# A nanobody against superoxide dismutase

The nanobody covered a patch of superoxide dismutase where helices bearing aromatic side chains lie beside stretches of loop. All structures and outcomes here were computed rather than measured, so every effect on binding is a prediction.

Target sequence: MTGANADLEKLEKARQEGTEVDMKALLKELSFNVGGQVLHTLFWPNMAPAGSGGGGKPGGALADRIDREWGSFDRFKAEFTKAAASTEGSGWAALSHCSLTDRLMIMQIEKHNNNVYPMFGILMVLDVWEHAYYVDYKNNRGQFIDAFWNVVNWDTVNKRLENL

Starting nanobody, 118 residues: QVQLVESGGGLVQPGGSLRLSCAASGFTFSDYPMTWVRQAPGKGPEWIAVIDSEGNTYRTDSTKGRFTISRDNAKNTLYLQMTSLKPEDTALYYCAKFSFPKLGFEYRGPGTQVTVSS

Folding the sequences together gives this model.
Amino acid sequence: MTGANADLEKLEKARQEGTEVDMKALLKELSFNVGGQVLHTLFWPNMAPAGSGGGGKPGGALADRIDREWGSFDRFKAEFTKAAASTEGSGWAALSHCSLTDRLMIMQIEKHNNNVYPMFGILMVLDVWEHAYYVDYKNNRGQFIDAFWNVVNWDTVNKRLENL
Amino acid sequence: QVQLVESGGGLVQPGGSLRLSCAASGFTFSDYPMTWVRQAPGKGPEWIAVIDSEGNTYRTDSTKGRFTISRDNAKNTLYLQMTSLKPEDTALYYCAKFSFPKLGFEYRGPGTQVTVSS
């Protein structure tokens, strides 16, 4: 019973019954709900417990691609951290791949569906919605982002790259 | 102090079903995303599913939809309904609480063993 499924059911019912819907508003809502479902489905697997496979640095093809694009993992980490920290309101930072240029790029997503690059493969996401650090109600975003680097499941991120 | 106690594991034949439970205490259960993770012998941990504080669920593809995560906030209990069990599902199953400040799942109980064998 997701918001995306509810939106699709509204569209189907209107189609079958010939009733009016605000198509613009409904499609915007659908885009938001689909984005939320997809980004969260990516988010949970790209983390692992710090003592059980999370953290450290990438290896293999992913490390080579990061070095090619940013010169070093530390440079990439700094840019990704800045993208996450500077996200306006609720949103996401993502590591992504452009199939047209074969380059890695950082995507700063607002809400679930703004500033998304079309057809890019998303390799890693970090949820920076306020609910992600809600419990403390303080300057948690920075601490949240710092903690993320201790829990990244680099094996999953690398497998996503390899499966492109 | 956060406590999580898993139960409901056991020996089951292939194709069978089990319902795992995780009794939670020491925190406001309804405020936190919860997960099930499994660890088979000689393998690393594998996340299975997450349920957030609003009841939305997210599942790994590896179980092909055979496992359903759910929660009862009134009883402070997390569940994993497992069906069509296969020998490769044999593992020690843990629940975990998400930590928003640390952005990760923390503190796992003793786990509950699931063994699928004929």

Numbering runs sequentially along each chain and follows no antibody scheme. At the start, the nanobody's P33, W47, V50, Y58, F98 and F105 gathered around target W44. In CDR3, F100 and P101 met the target stretch from A132 to D136, while L103 rested on target F144, A147 and F148. Each design was made from the best design so far.

## CDR2 and CDR3 around the target helices

The first design combined Y58R in CDR2 with P101A in CDR3. The tyrosine had lain against target Q37, H40 and W44, and the proline against target D136. The pair scored below the starting design and was dropped. The variant could not be placed reliably on the target, and the loss could not be assigned to either mutation.

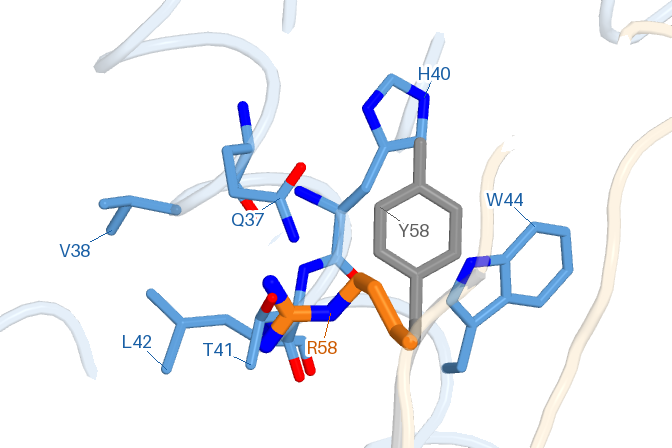
Y58R overlaid on the earlier pose near target Q37, H40 and W44, with the old side chain in gray, the new one in orange and target residues in blue. Throughout, dashed lines are the polar contacts of just the one model drawn; a bond that most other predictions lack is treated as absent in the text.

Y58R was next paired with K102L, at a CDR3 lysine that had only grazed target V151. This design was a poorer predicted binder than the start, with no dependable binding geometry. The shared mutation cast suspicion on Y58R, although neither design tested it alone.

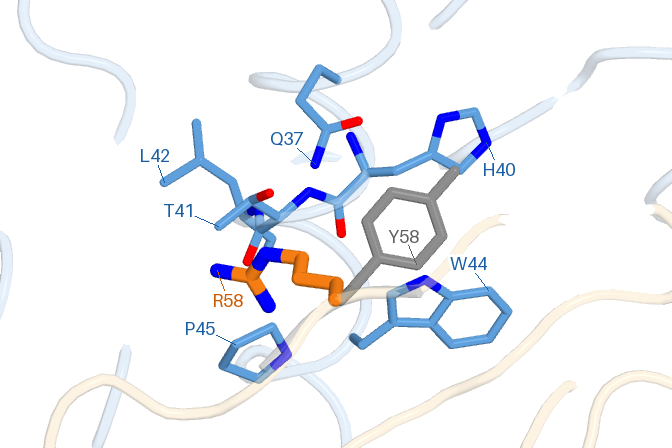
Y58R superimposed on the earlier pose beside target Q37, H40, W44 and P45.

E106D shortened an acidic CDR3 side chain that had no consistent contact with the target. Predicted binding was essentially unchanged, and the starting design was retained. The variant's placement was uncertain, but a conservative change at an unengaged position plausibly had little to disturb.

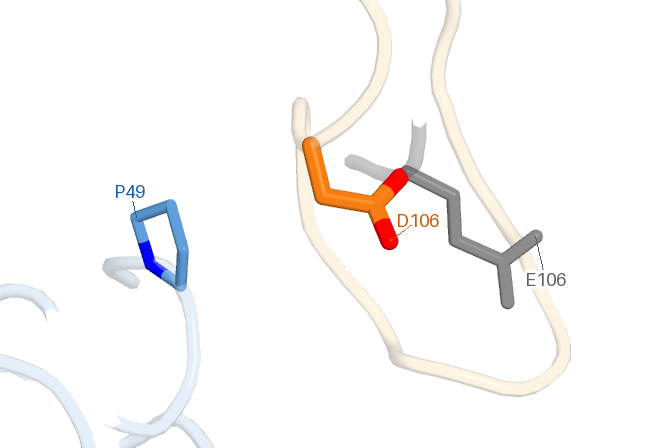
E106D shown with target P49.

Y58N, made alone, put a small amide in place of the ring that had covered target Q37, H40 and W44. The mutation was computed to be unfavorable and was discarded. No trustworthy pose emerged, though asparagine probably offered too little flat surface to replace the tyrosine.

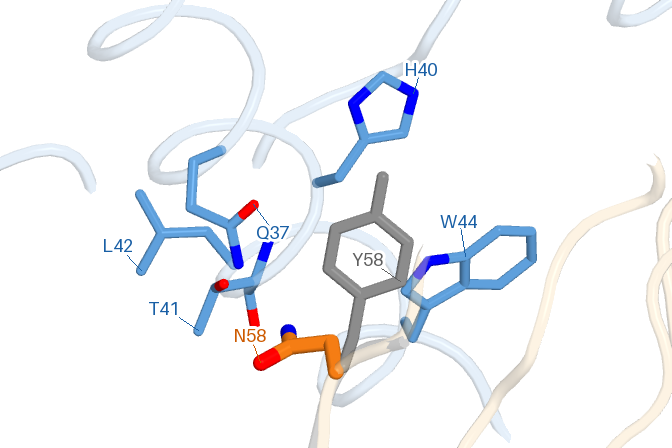
Y58N laid over the earlier pose near target Q37, H40, T41 and W44.

V50L enlarged a CDR2 valine that touched target W44. The design scored level with the start, so the valine stayed. Leucine still met the tryptophan, but the nanobody shifted: its F100 traded target A132 and V135 for M47 and V151, and its L103 left target F144. These gains and losses may have roughly canceled.

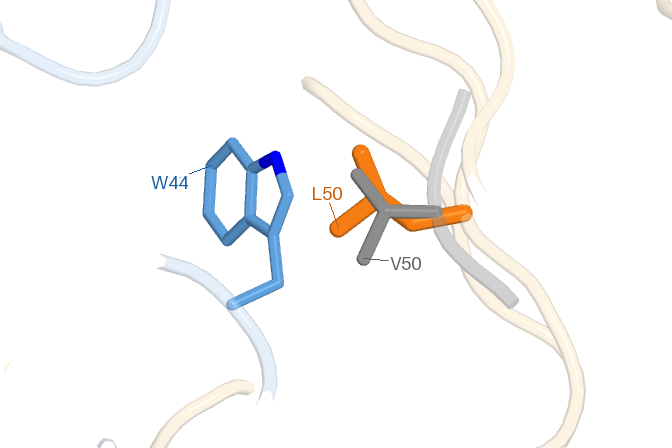
V50L next to target W44.

Another design joined V50E, at that same valine on target W44, with P101W, at the proline beside target D136. Predicted binding was weaker than for the start, and neither mutation was kept. The new contacts could not be established. Burying a charge against the target tryptophan or adding bulk to CDR3 could each have been costly.

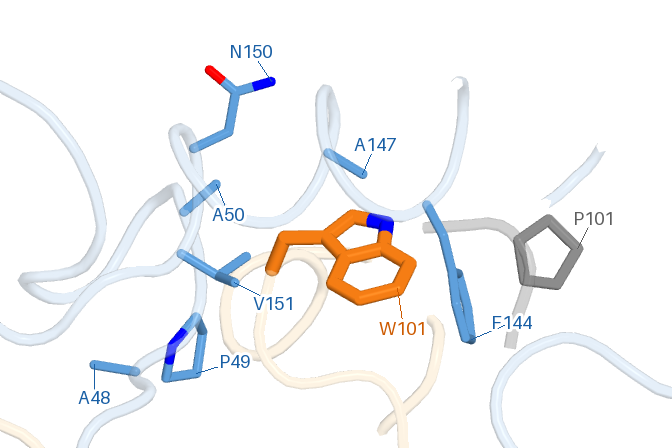
P101W placed on the earlier pose near target P49, F144, A147 and V151.

Y58D set a short, negatively charged side chain where the tyrosine had met target Q37, H40 and W44. It was predicted to destabilize the complex and was rejected. The modeled arrangement was too uncertain to interpret, but aspartate favors water and would probably be a poor cover for the target's rings.

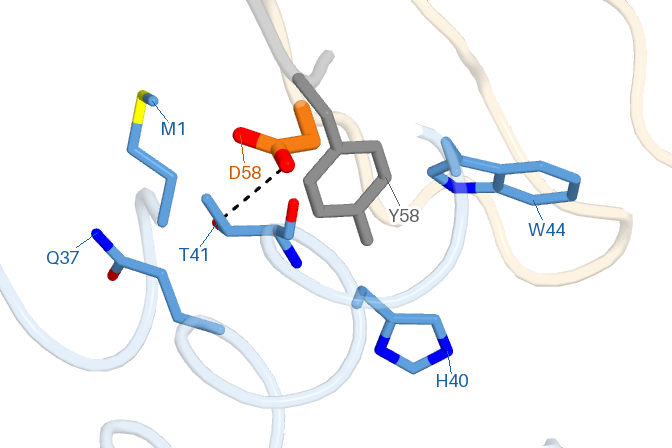
Y58D with target Q37, H40, T41 and W44.

Y58Q offered the same three target residues a neutral amide, one carbon longer than asparagine. It scored below the start, which remained the best design so far, and its position on the target was unresolved. With asparagine, aspartate and glutamine each unfavorable alone, the likeliest common cause was loss of the aromatic ring.

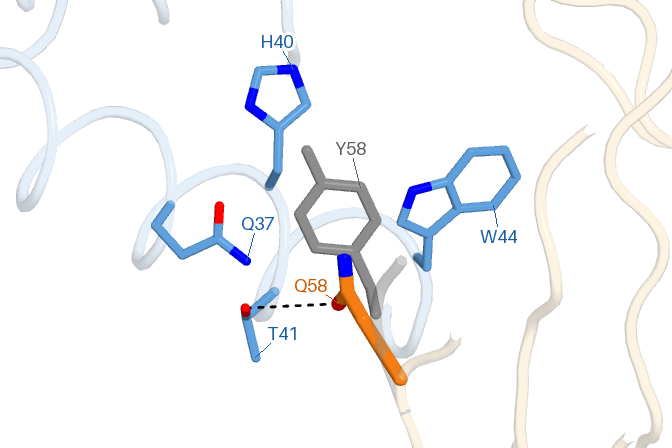
Y58Q alongside target Q37, H40, T41 and W44.

T57S removed a methyl group from the neighboring CDR2 threonine, which had only brushed target Q37. The mutation was computed to be neutral and was not carried forward. Serine showed a backbone hydrogen bond to target Q37, an interaction that probably depended little on which of these side chains was present.

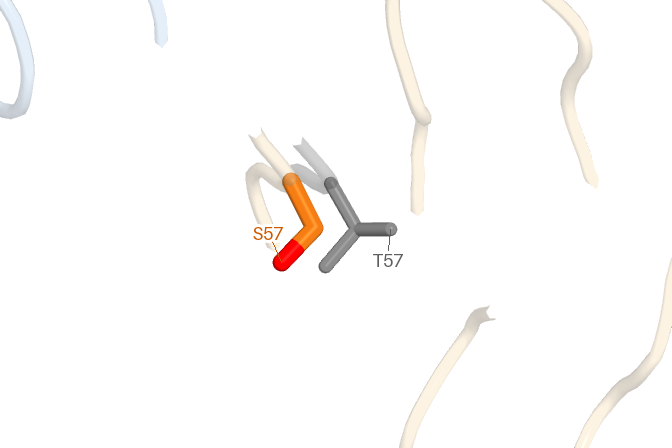
T57S, with no target residue near enough to be drawn.

## CDR3 at the target's D136 and Y137

P101R replaced the rigid proline lying against target D136 with a long, positively charged residue. Predicted binding was stronger, and this became the best design so far. R101 rested against target D136 and Y137 and made backbone hydrogen bonds to both, while the nanobody's F105 gained a main-chain hydrogen bond with the backbone of target A50. Proline restricts a loop and lacks an amide hydrogen, so its removal may have let CDR3 settle more closely. No salt bridge to the aspartate appeared. Alanine and tryptophan had been tried here only alongside other mutations, which could have masked such a benefit.

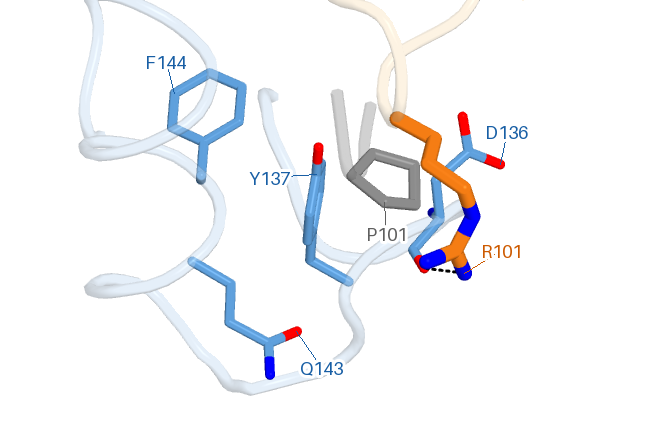
P101R among target D136, Y137, Q143 and F144.

With R101 in place, F100M exchanged a ring for a flexible hydrophobic chain. The phenylalanine had contacted target A132, V135 and D136, with backbone hydrogen bonds to D136 and Y137. The result was a comparable predicted binder, and F100 was retained. In a shifted pose, methionine reached target Y137, F144, A147, F148 and V151. The nanobody's S99 gained a hydrogen bond to target D136 as R101 lost one, and its L103 bonded to the backbone of target A50 but left M47 and F144. The interface seemed to have been rearranged without net benefit.

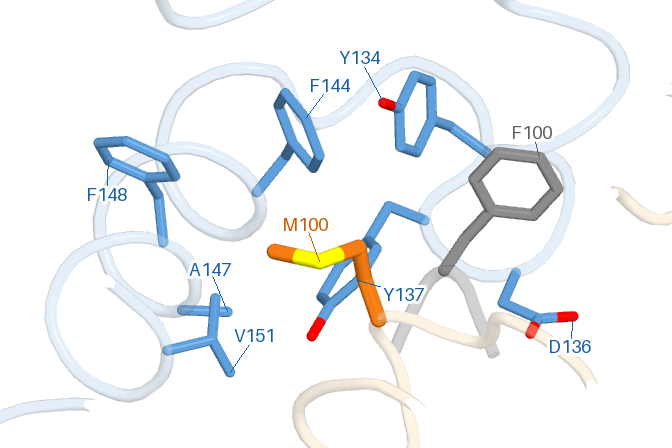
F100M with target Y137, F144, A147, F148 and V151.

## CDR3 between the target's A50 and D136 loops

G104R added a long side chain at a glycine that had made only glancing contact with target A48. The design scored far above its parent and became the best design so far, now carrying P101R and G104R. Arginine lay against target A50 and V151 and formed hydrogen bonds to the backbone of target G53 and N150. Elsewhere, the nanobody's framework P45 met target P49 and its Y58 met target T41, while its L103 left V151. The arginine probably suited this site because its stem could cover small nonpolar residues while its tip donated hydrogen bonds to exposed carbonyls, linking a loop and a helix.

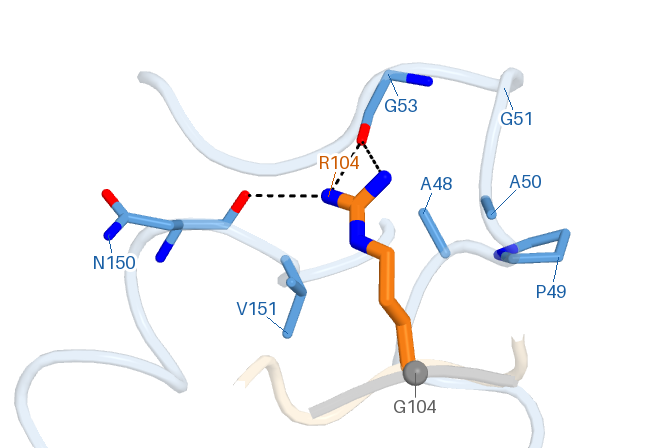
G104R near target A48, A50, G53, N150 and V151.

R101F and R104K then changed both arginines together. In the current model, R101 only skimmed target A147, whereas R104 engaged A50, G53, N150 and V151. The pair was computed to be strongly unfavorable, and both arginines stayed. F101 touched target D136 and made backbone hydrogen bonds to D136 and Y137. K104 kept the V151 contact and bonded to the backbone of target S52, but lacked the arginine's other partners. That pointed toward the lysine as the main cost, although the design did not separate the mutations.

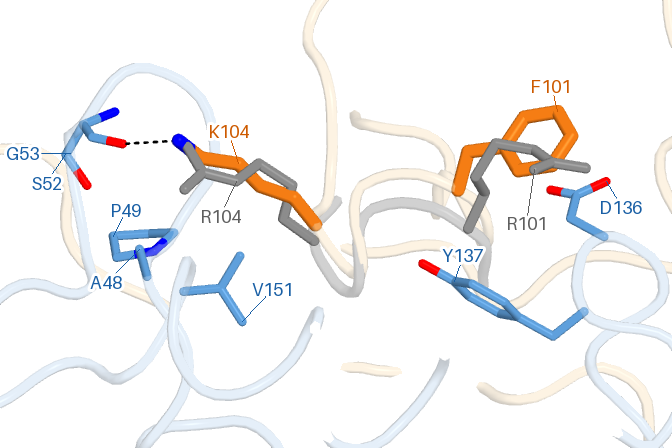
R104K and R101F with target S52, G53, D136, Y137 and V151.

R101K preserved the positive charge at the position that had skimmed target A147. Predicted binding hardly moved, and arginine was kept. Lysine lay against target D136 and formed backbone hydrogen bonds to D136 and Y137. Arginine, phenylalanine and lysine had now all shown these bonds, suggesting that they did not require a particular side chain.

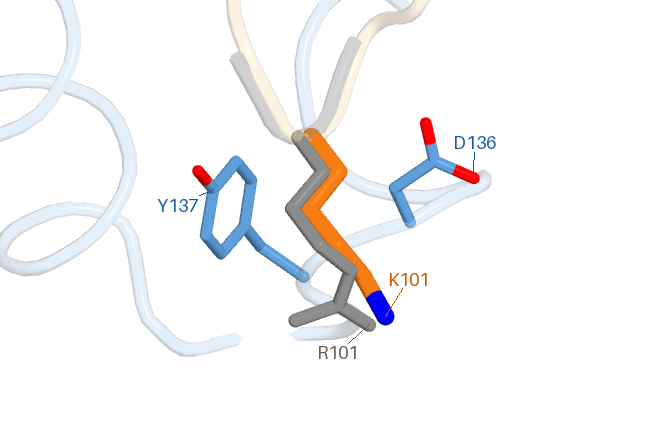
R101K beside target D136 and Y137.

The next design combined F100K with E106D. By this stage F100 had only marginal contact with target H131, V135 and F144, as did E106 with target A50. The pair was predicted to stabilize the complex, and both mutations joined the best design so far. K100 merely brushed target D136 and Y137, and D106 remained at the edge of A50. The nanobody's R104 gained contact with target A48 and a hydrogen bond to its backbone, while framework P45 and W47 lost touch with target P49 and W44, respectively. A lysine near the target aspartate may have helped electrostatically, but the contacts did not clearly explain the gain. E106D had been neutral only in an earlier background, so neither mutation could take the credit.

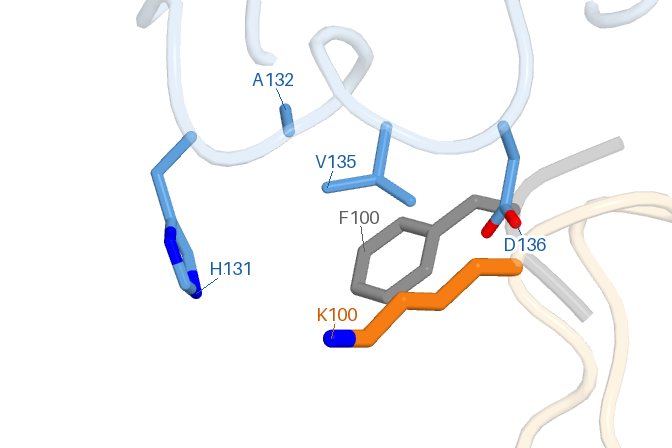
F100K near target H131, A132, V135 and D136.

## CDR3 along the target's W44 and the following loop

F105I substituted a branched aliphatic side chain for a phenylalanine that rested on target W44 and shared a main-chain hydrogen bond with target A50. This was a much poorer predicted binder and was set aside. Isoleucine touched A50 but retained neither interaction. The pose moved, restoring framework contacts with target W44 and P49 while separating the nanobody's L103 from target A147 and its R104 from A48. The ring probably both covered the tryptophan and held CDR3 in register with the target loop.

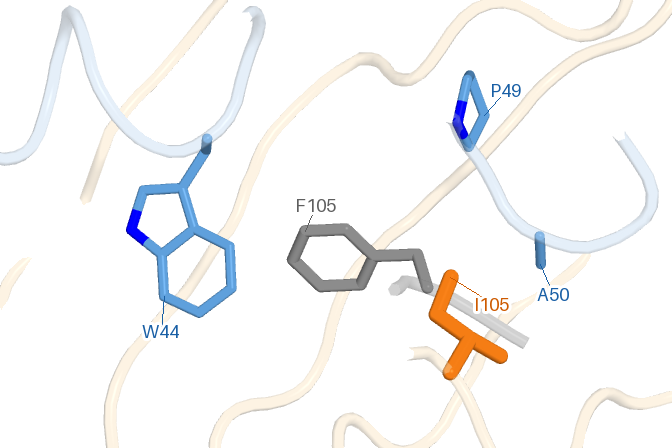
F105I with target W44, P49 and A50.

R104A cut the arginine back to a methyl group. It had stretched across target A48, P49, A50 and V151, with hydrogen bonds to the backbone of A48 and G53. Predicted binding was far weaker, so the mutation was dropped. Alanine reached only V151, and the nanobody's L103 lost target A147. Renewed framework contacts with target W44 and P49 apparently could not make up for the missing reach and hydrogen bonds.

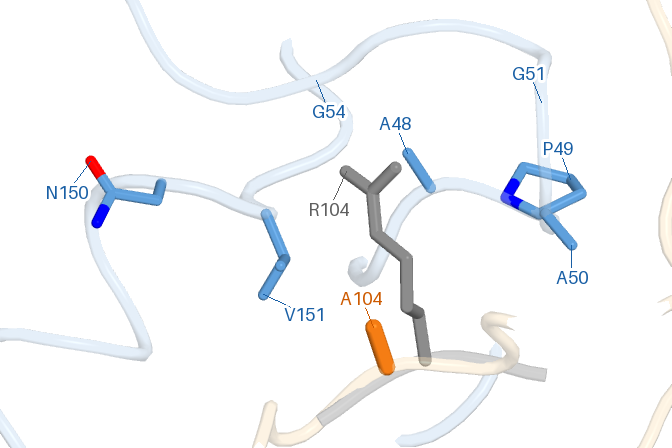
R104A near target A48, P49, A50 and V151.

R104W placed a large aromatic group at the same position, where arginine had bridged the target's A48 to G53 loop and V151. It scored far below the best design so far and was not adopted. Tryptophan contacted only target P49, and the nanobody's F105 lost its main-chain bond with target A50, although W47 and L103 regained contacts with target W44 and V151. Size alone seemed insufficient, probably because a rigid ring could not reproduce the arginine's flexible reach and multiple hydrogen-bond donors.

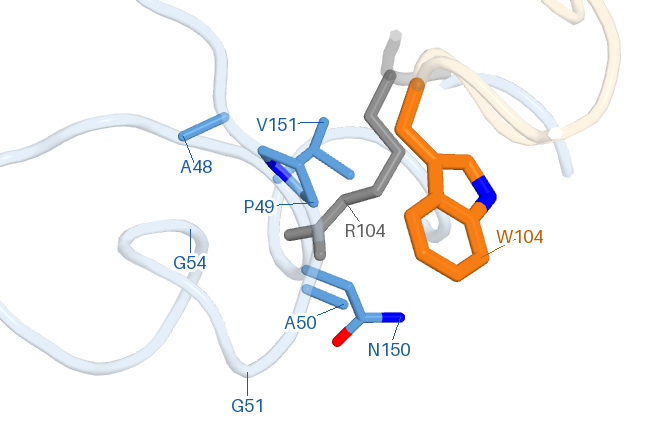
R104W alongside target A48, P49, A50 and V151.

## The whole interface

The best design overall carried F100K, P101R, G104R and E106D. It was a far better predicted binder than the start, and its interface was modeled with moderate confidence.

Final nanobody: QVQLVESGGGLVQPGGSLRLSCAASGFTFSDYPMTWVRQAPGKGPEWIAVIDSEGNTYRTDSTKGRFTISRDNAKNTLYLQMTSLKPEDTALYYCAKFSKRKLRFDYRGPGTQVTVSS

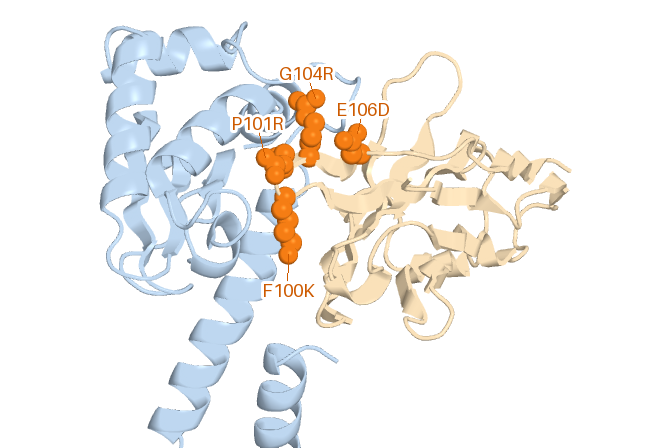
The final complex, with the target in pale blue, the nanobody in pale orange and side chains that differ from the start as orange spheres.

The predictions favored a hydrophobic cover for target W44, supplied by the nanobody's P33, V50, Y58, F98 and F105. Aromatic rings were preferred at 58 and 105, while position 50 accepted valine or leucine. The nanobody's L103, which was never varied, provided a second nonpolar contact on target F144, A147 and F148. The clearest preference was for arginine at 104, lying across the target's A48 to A50 stretch and V151 and donating hydrogen bonds to the loop backbone. Near target D136 and Y137 there was more latitude: arginine or lysine served at 101, and position 100 did not need a ring.

The predictions argued against polar replacements for Y58, isoleucine at 105, and alanine or tryptophan at 104, and they favored replacing the proline at 101. Glutamate at 50 and lysine at 104 were also suspect, though each was tested only with a second mutation.